# Mutational analysis of a minibinder against a PEP-CTERM domain protein

The target is a PEP-CTERM protein-sorting domain-containing protein from Burkholderiales.

Target sequence: MKLKSLVLAAALLPAFGSAFAEDITIDLIGGPNVYSALVGNTHTEGAFSDTFTFTGFSGAGTVFAGLINNAAPWSDVSFTEVTLNGVDVNTADLGPLSIAAILGQDVTGPLTLVVSGTVTGDVATYGGNFTVTAVPEPATYGMLAGGLGVLAFAARRRKQQ

Starting binder sequence: SKEEKIEELLQQMKEVADKNLDFNYEIEDKIEATSDEKKTEKLIKKMIKKNIKSQIELQNLFQKIPAVEKSQ

Modelled complex:
């Protein structure tokens, strides 16, 4: 294991605020129409399985999320199985890019995301934005504010990333 | 089509990741070529900043991908 590889992989921890825990509770921010959070984790070499439990949303909605690992020469993440509420999430490898993508999955809360994969090399990080757009009910404004809410949140993000 | 737009965005994302990997190799070579700890620290900080910028660009491209299934 090269010390430089460990330093490089750990450098992304502040961006996602992960702490190597495998059972993680995340509070979704926003609403009532669009909720979001940053999701991610960091692991040493070998297999991992992270369970993300989301708070702050209940009811029906549609999820859009992208979990991304951008490989370094000495570290890579390969997603082996990703599920949202037990439903398989599409994964892809595009050269140094590994993605688990949720592109409009209908859900009824509560939400549980399980991310399983393998780290090749010393240590690697994956992460991204997780967004829930509430399904309109008679008293709901609909999904119109979703993009603006996520953008405003991202612009205000604190350094504890 | 949605499929064509998704493919274009995924290709743009792959290009960002490829360039970032090339950059990481270049920095690794420079770090291995020096024994100066202060120079190594500066190179690591430069690499951290570039990798964070690349991750942000990847997320911005991903957010442009249209939803595949309609919510009803």
């Amino acid at each position: 294991m090269k010390l430089k590889s460990l330093v490089l992989a750990a450098a992304l921890l502040p961006a996602f605020g992960s702490a190597f825990a495998e059972d993680i509770t995340i509070d979704l921010i926003g609403g009532p129409n669009v909720y979001s959070a940053l999701v991610g984790n960091t692991h040493t070499e070998g297999a991992f399985s992270d369970t993300f439990t989301f708070t702050g949303f209940s009811g029906a909605g549609t999820v859009f999320a992208g979990l991304i690992n951008n490989a370094a020469p000495w570290s890579d993440v390969s997603f082996t199985e990703v599920t949202l509420n037990g439903v398989d999430v599409n994964t892809a490898d595009l050269g140094p890019l590994s993605i688990a993508a949720i592109l409009g999955q209908d859900v009824t809360g509560p939400l549980t995301l399980v991310v399983s994969g393998t780290v090749t090399g010393d240590v690697a990080t994956y992460g991204g934005n997780f967004t829930v757009t509430a399904v309109p009910e008679p008293a709901t404004y609909g999904m119109l504010a979703g993009g603006l809410g996520v953008l405003a949140f991202a612009a205000r993000r604190r350094k504890q990333q | 089509s949605k499929e064509e737009k998704i493919e274009e965005l995924l290709q743009q994302m792959k290009e960002v990741a490829d360039k970032n990997l090339d950059f990481n190799y270049e920095i690794e070579d420079k770090i291995e070529a020096t024994s100066d700890e202060k120079k190594t620290e500066k190179l690591i900080k430069k690499m951290i900043k570039k990798n964070i910028k690349s991750q942000i660009e990847l997320q911005n491209l991903f957010q442009k991908i249209p939803a595949v299934e309609k919510s009803q």

All structures and binding outcomes below are computed predictions, and none has been tested experimentally.

Trial 1. With Q55N/Q59N, predicted affinity is about level with that of the reference, the best design so far and initially the starting binder. On the binder's second helix, Gln55 lies against target Phe16, while Gln59 hydrogen-bonds to the backbone of target Gly127. The shorter asparagines only graze the target, so these contacts appear dispensable here. The reference is unchanged.

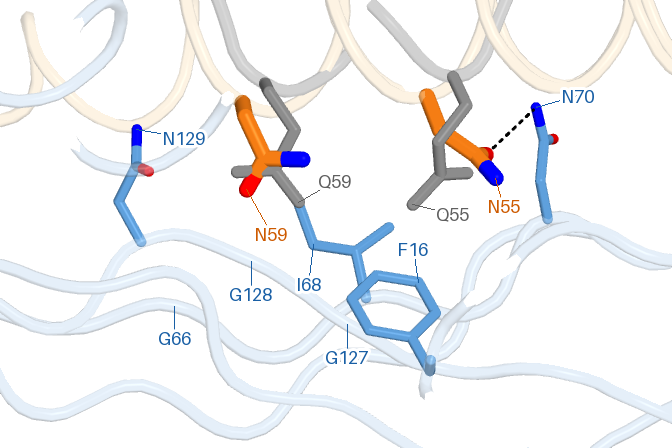
Q55N/Q59N near target Phe16, Asn70 and Gly127, with old side chains gray, new ones orange and target residues blue. Here and below, any dashes link polar atoms that lie close in one sampled model; only those that persist from model to model count as bonds in the text.

Trial 2. The prediction for M47N/F62W is reduced binding. Binder Met47 contacts target Leu8, and binder Phe62 covers the target's strand residues Phe64, Ala65, Gly66, Ala101 and Leu103. The variant cannot be placed reliably and is discarded. Tryptophan may be too large for this nonpolar patch, but its effect is not isolated.

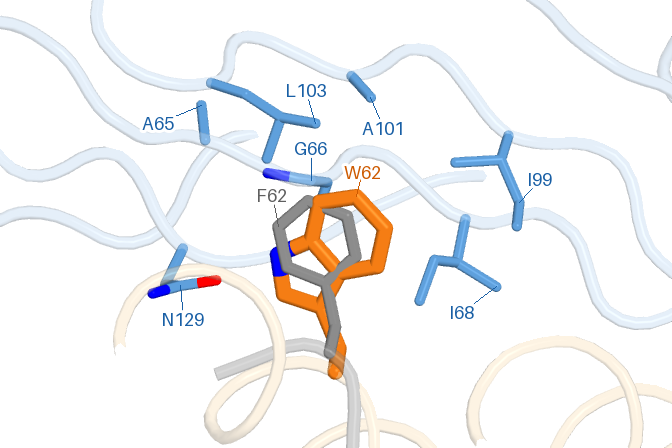
F62W beside target Ala65, Gly66, Ala101 and Leu103.

Trial 3. Applied to the reference, A67L is predicted to be detrimental to binding. Binder Ala67 only brushes target Phe64, Leu103 and Gly104, and the leucine variant has no dependable binding mode. The interface edge may lack room for the larger side chain, and alanine stays.

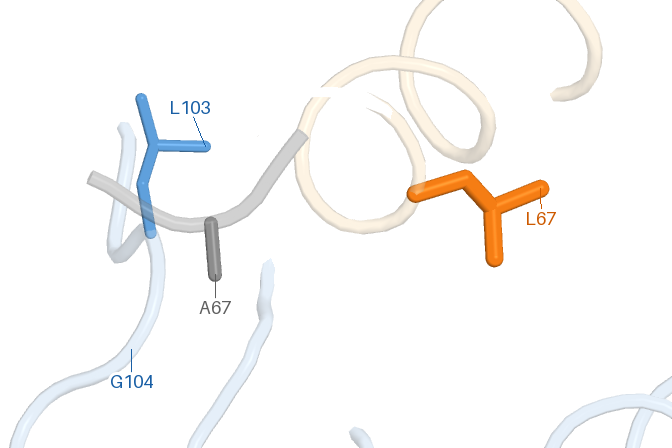
A67L, overlaid on the reference pose, near target Leu103 and Gly104.

Trial 4. With Q55V/E69L, predicted affinity falls sharply. Both mutations make the second helix more hydrophobic, where binder Gln55 meets target Phe16 and binder Glu69 skims target Leu103 and Gly104. No convincing complex emerges, and the pair is dropped. Valine's low helix propensity or the loss of glutamate's charge could contribute.

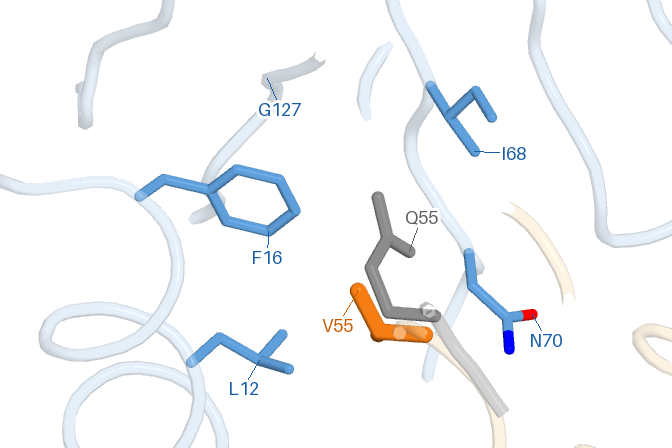
Q55V near target Phe16, Asn70 and Gly127.

Trial 5. The prediction for I48A is enhanced binding. Binder Ile48 rests on target Ala11, whereas alanine makes no persistent contact, and binder Gln55 also leaves target Phe16. These losses do not explain the gain, although alanine may stabilize the helix or let it settle differently. This variant becomes the reference.

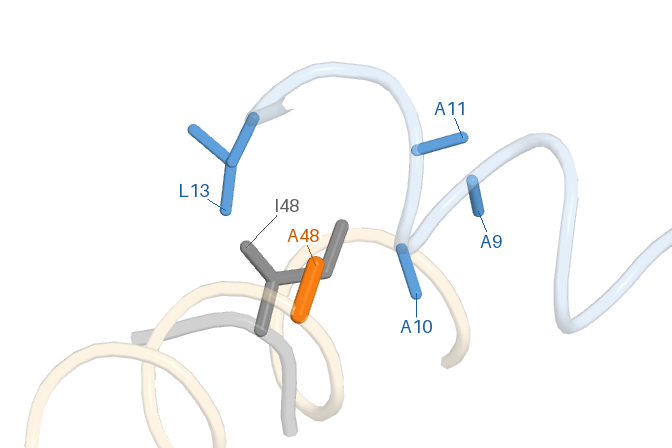
I48A near target Ala10 and Ala11.

Trial 6. N24F is predicted to be detrimental to binding. On the binder's first helix, Asn24 touches target Pro73, and phenylalanine extends this to Leu8, Ala72 and Trp74. Binder Asn51 gains target Leu12, but binder Glu28 loses target Trp74. The ring may crowd its neighbor away from this loop, and it is not retained.

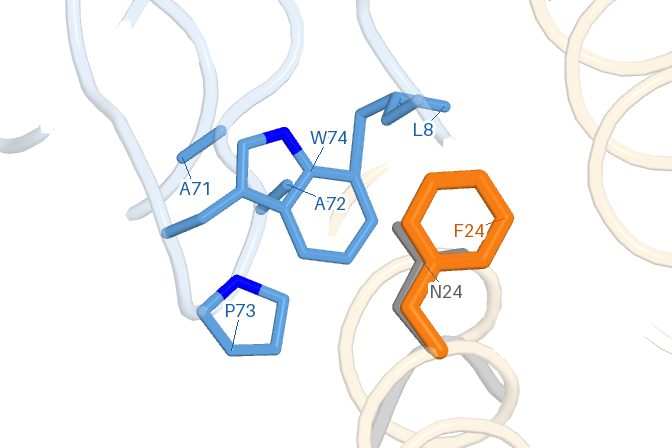
N24F among target Leu8, Ala72, Pro73 and Trp74.

Trial 7. With M13I/E32Y, predicted affinity drops steeply. Binder Met13 lies on target Leu97, while binder Glu32 has no stable partner in this reference. The variant's placement is uncertain, and it is set aside. Branched isoleucine may fit less well than flexible methionine, but tyrosine could equally be responsible.

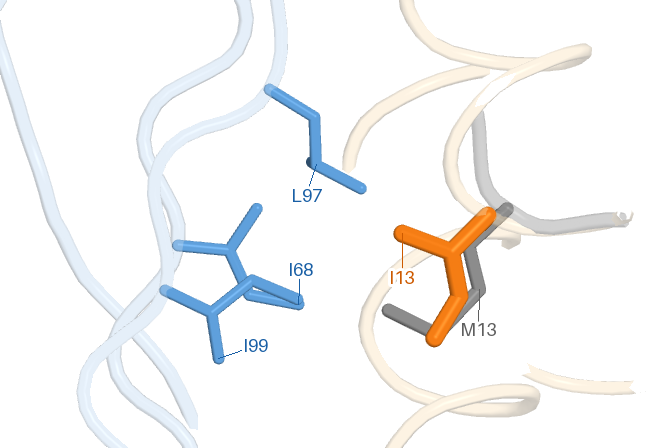
M13I, overlaid on the reference pose, near target Ile68, Leu97 and Ile99.

Trial 8. The prediction for E28L/N51A is greatly reduced binding. Binder Glu28 sits against target Trp74, and binder Asn51 has no consistent target contact. Replacing both polar side chains yields no reliable complex, so the reference stands. The contacts do not reveal which mutation matters.

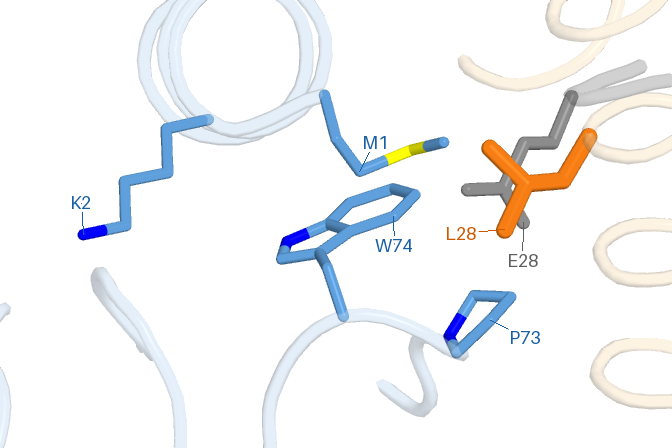
E28L near target Pro73 and Trp74.

Trial 9. Applied to the reference, M47N/Q55K is predicted to be roughly neutral. Binder residue 47 exchanges target Trp74 for Leu8, and residue 55 trades a hydrogen bond to the target's Gly127 backbone for a glancing contact with Ala15. Gains elsewhere, including binder Met13 on target Ile99, may compensate. The pair is not kept, but the tolerance of Asn47 points tentatively to Trp62 as the liability in trial 2.

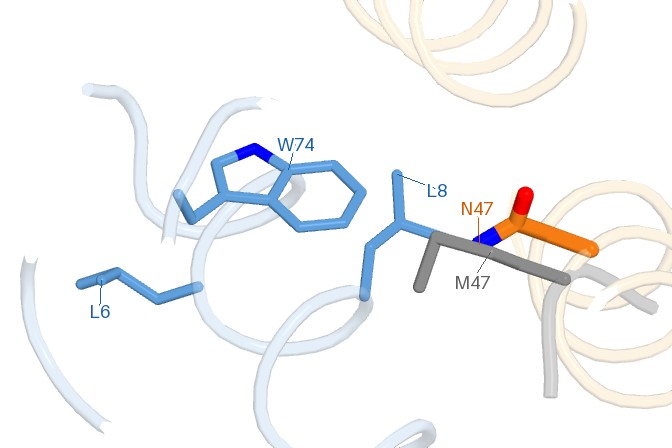
M47N near target Leu8 and Trp74.

Trial 10. With M47A/P66V, predicted affinity rises. Alanine gives up binder Met47's contact with target Trp74, while Val66 engages target Phe64 where proline only skimmed Leu103. The pose shifts: binder Lys70 also reaches target Phe64 and Gln55 regains Phe16, while binder Phe62 leaves Phe64 and Val68 loses its backbone hydrogen bond and side-chain contact with target Leu103. Removing proline may regularize the helix end, though neither mutation is isolated. Both enter the reference.

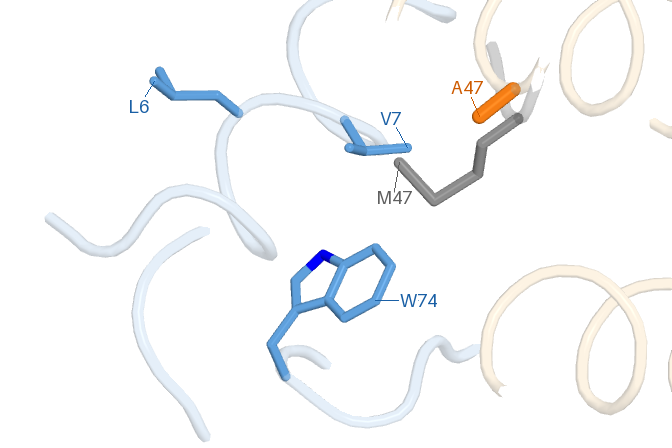
M47A near target Val7 and Trp74.

Trial 11. The prediction for L21V is much weaker binding. Binder Leu21 bridges Ala72 and Pro96, on separate target loops, whereas valine reaches only Pro96. The position appears to need a side chain long enough to span both, and leucine stays.

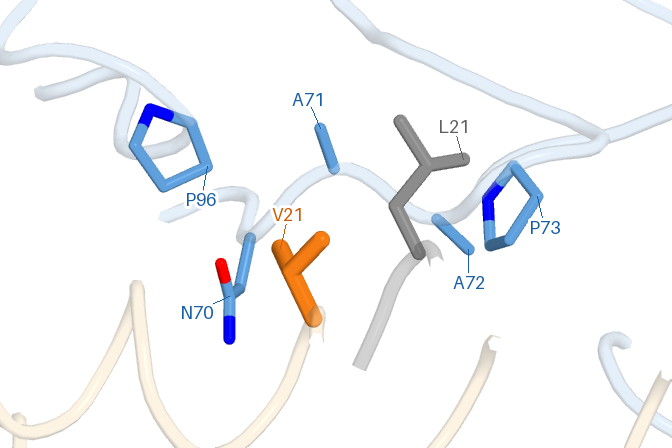
L21V near target Ala72 and Pro96.

Trial 12. L21Y is predicted to be beneficial for binding. Tyrosine preserves leucine's contacts with target Ala72 and Pro96 and adds Ala71 and Pro73. Binder Met13 gains target Ile68, and the binder's Ala17 backbone and Asn20 hydrogen-bond to target Asn70. Aromatic rings pair well with proline, and the contrast with valine suggests that covering both loops matters. Tyr21 is carried forward.

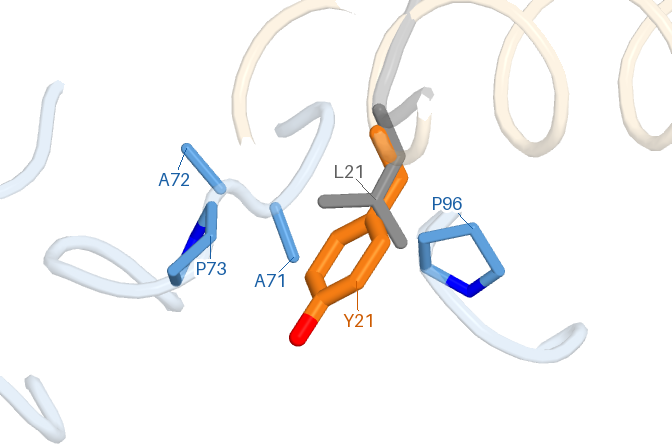
L21Y among target Ala71, Ala72, Pro73 and Pro96.

Trial 13. With E28L/K49S, predicted affinity is essentially flat. Leucine maintains binder Glu28's contact with target Trp74, neither residue at binder position 49 engages the target steadily, and binder Ser54 gains a hydrogen bond to target Asn70. The pair is not adopted. Leu28 is tolerated here, so the loss in trial 8 may reflect N51A or the earlier background.

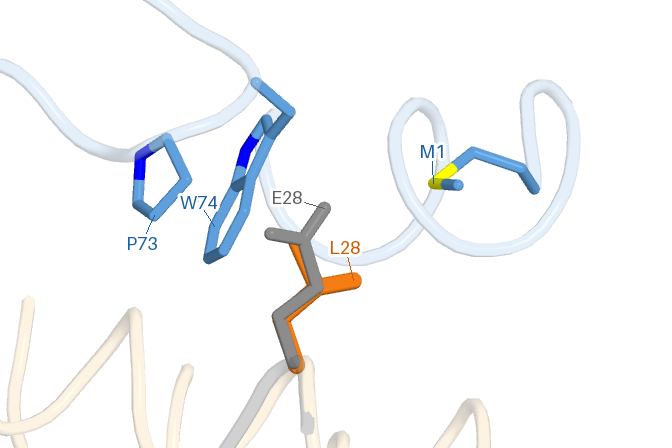
E28L near target Met1, Pro73 and Trp74.

Trial 14. The prediction for I31V/L58A is enhanced binding. Binder residue 31 stays against target Lys4, while residue 58 keeps target Ile68 but relinquishes Asn70 and Leu97. The binder's Ala17 and Asn20 lose their hydrogen bonds to target Asn70, and its Glu69 leaves target Leu103. Smaller side chains might ease crowding, but the contacts do not account for the gain. Both mutations join the reference.

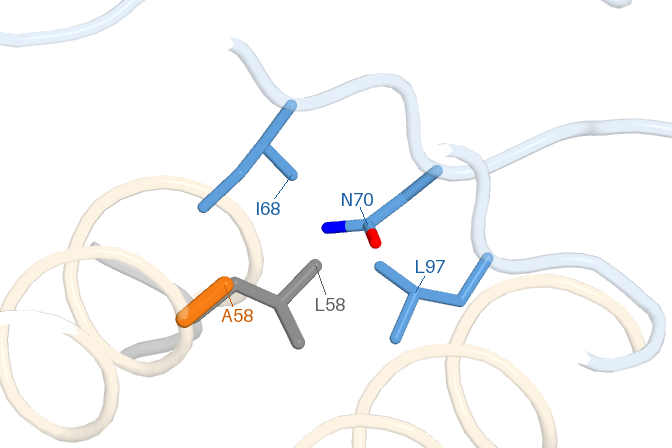
L58A near target Ile68, Asn70 and Leu97.

Trial 15. Applied to the reference, E28A/Q59H is predicted to be detrimental. Binder Ala28 still touches target Trp74. Binder Gln59 hydrogen-bonds to the backbones of target Gly66 and Gly127, whereas histidine keeps only the Gly127 bond, and binder Gln55 loses its own bond to Gly127. The thinner polar network may explain the decline, although Ala28 cannot be excluded. Neither is retained.

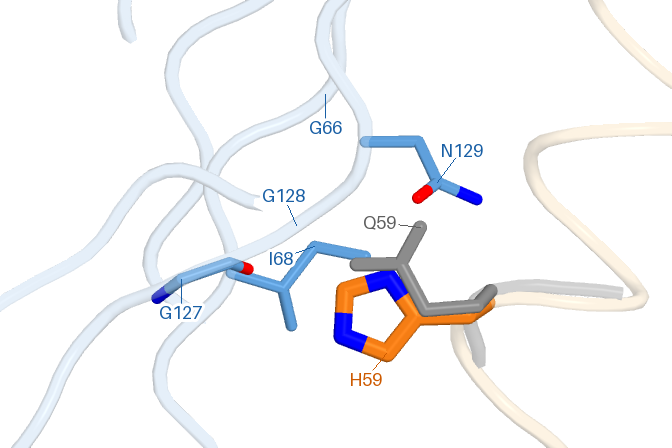
Q59H near target Gly66, Ile68 and Gly127.

Trial 16. With I44P, predicted affinity falls markedly. Binder Ile44 rests against target Val7, a contact that proline does not sustain. Proline also lacks the amide hydrogen needed within a helix and probably distorts this one. New contacts from binder Ala17 to target Asn70 and binder Glu69 to target Leu103 do not compensate, and isoleucine stays.

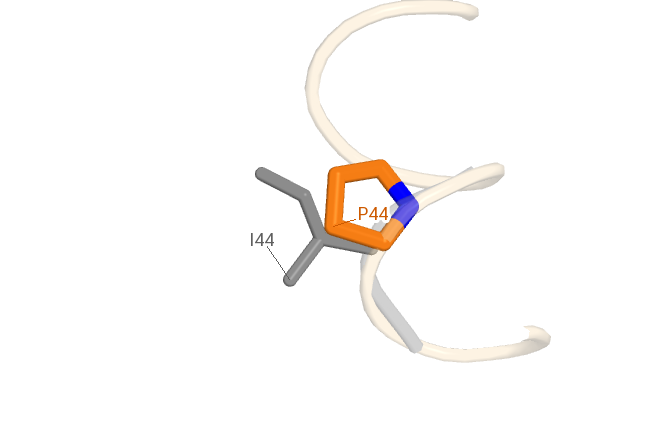
I44P, with the earlier binder overlaid on the new pose and no target residue near enough to draw.

Trial 17. The prediction for N24W/I44F is reduced binding. Binder Trp24 adds target Leu8 and Pro73 to asparagine's contacts with Ala72 and Trp74, and binder Phe44 adds target Leu3 and Lys4 to Val7. New hydrogen bonds form to the target backbone, but binder Glu28 loses target Trp74, as with N24F. This recurrence suggests crowding at position 24, although Phe44 may contribute. The pair is discarded.

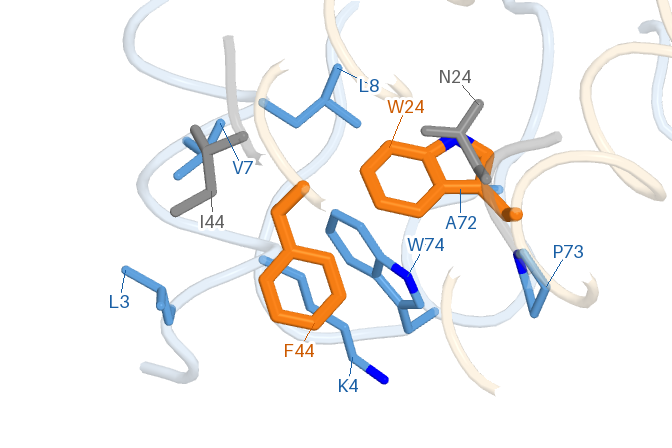
N24W/I44F near target Leu3, Val7, Leu8, Pro73 and Trp74.

The best design is that of trial 14, carrying L21Y/I31V/M47A/I48A/L58A/P66V. It is predicted to bind far better than the starting binder, with a confidently modelled interface.

Final binder sequence: SKEEKIEELLQQMKEVADKNYDFNYEIEDKVEATSDEKKTEKLIKKAAKKNIKSQIEAQNLFQKIVAVEKSQ

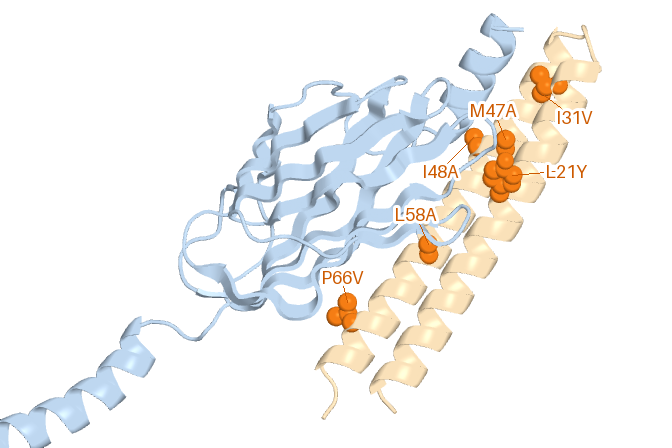
The final complex, with the target pale blue, the binder pale orange and the mutated side chains as orange spheres.

The predictions favor a largely nonpolar interface. On the binder's first helix, position 21 is best served by a broad aromatic ring spanning target Ala71 to Pro73 and Pro96, while Met13 and Ala17 cover target Leu97. On the second, Phe62 lies across target Ala65, Gly66, Ile99, Ala101 and Leu103, Val66 meets target Phe64, and Ile44 holds target Val7. Glutamines at binder positions 55 and 59 bond to the target's glycine backbones, though asparagines are tolerated in the starting design.

Elsewhere the predictions favor small side chains: alanine at binder position 48 and, on the evidence of paired mutations, alanine at 47 and 58 and valine at 31. They disfavor valine at 21, aromatic bulk at 24, proline at 44, leucine at 67 and, less certainly, tryptophan at 62. Additional contacts alone do not ensure better predicted binding to this target.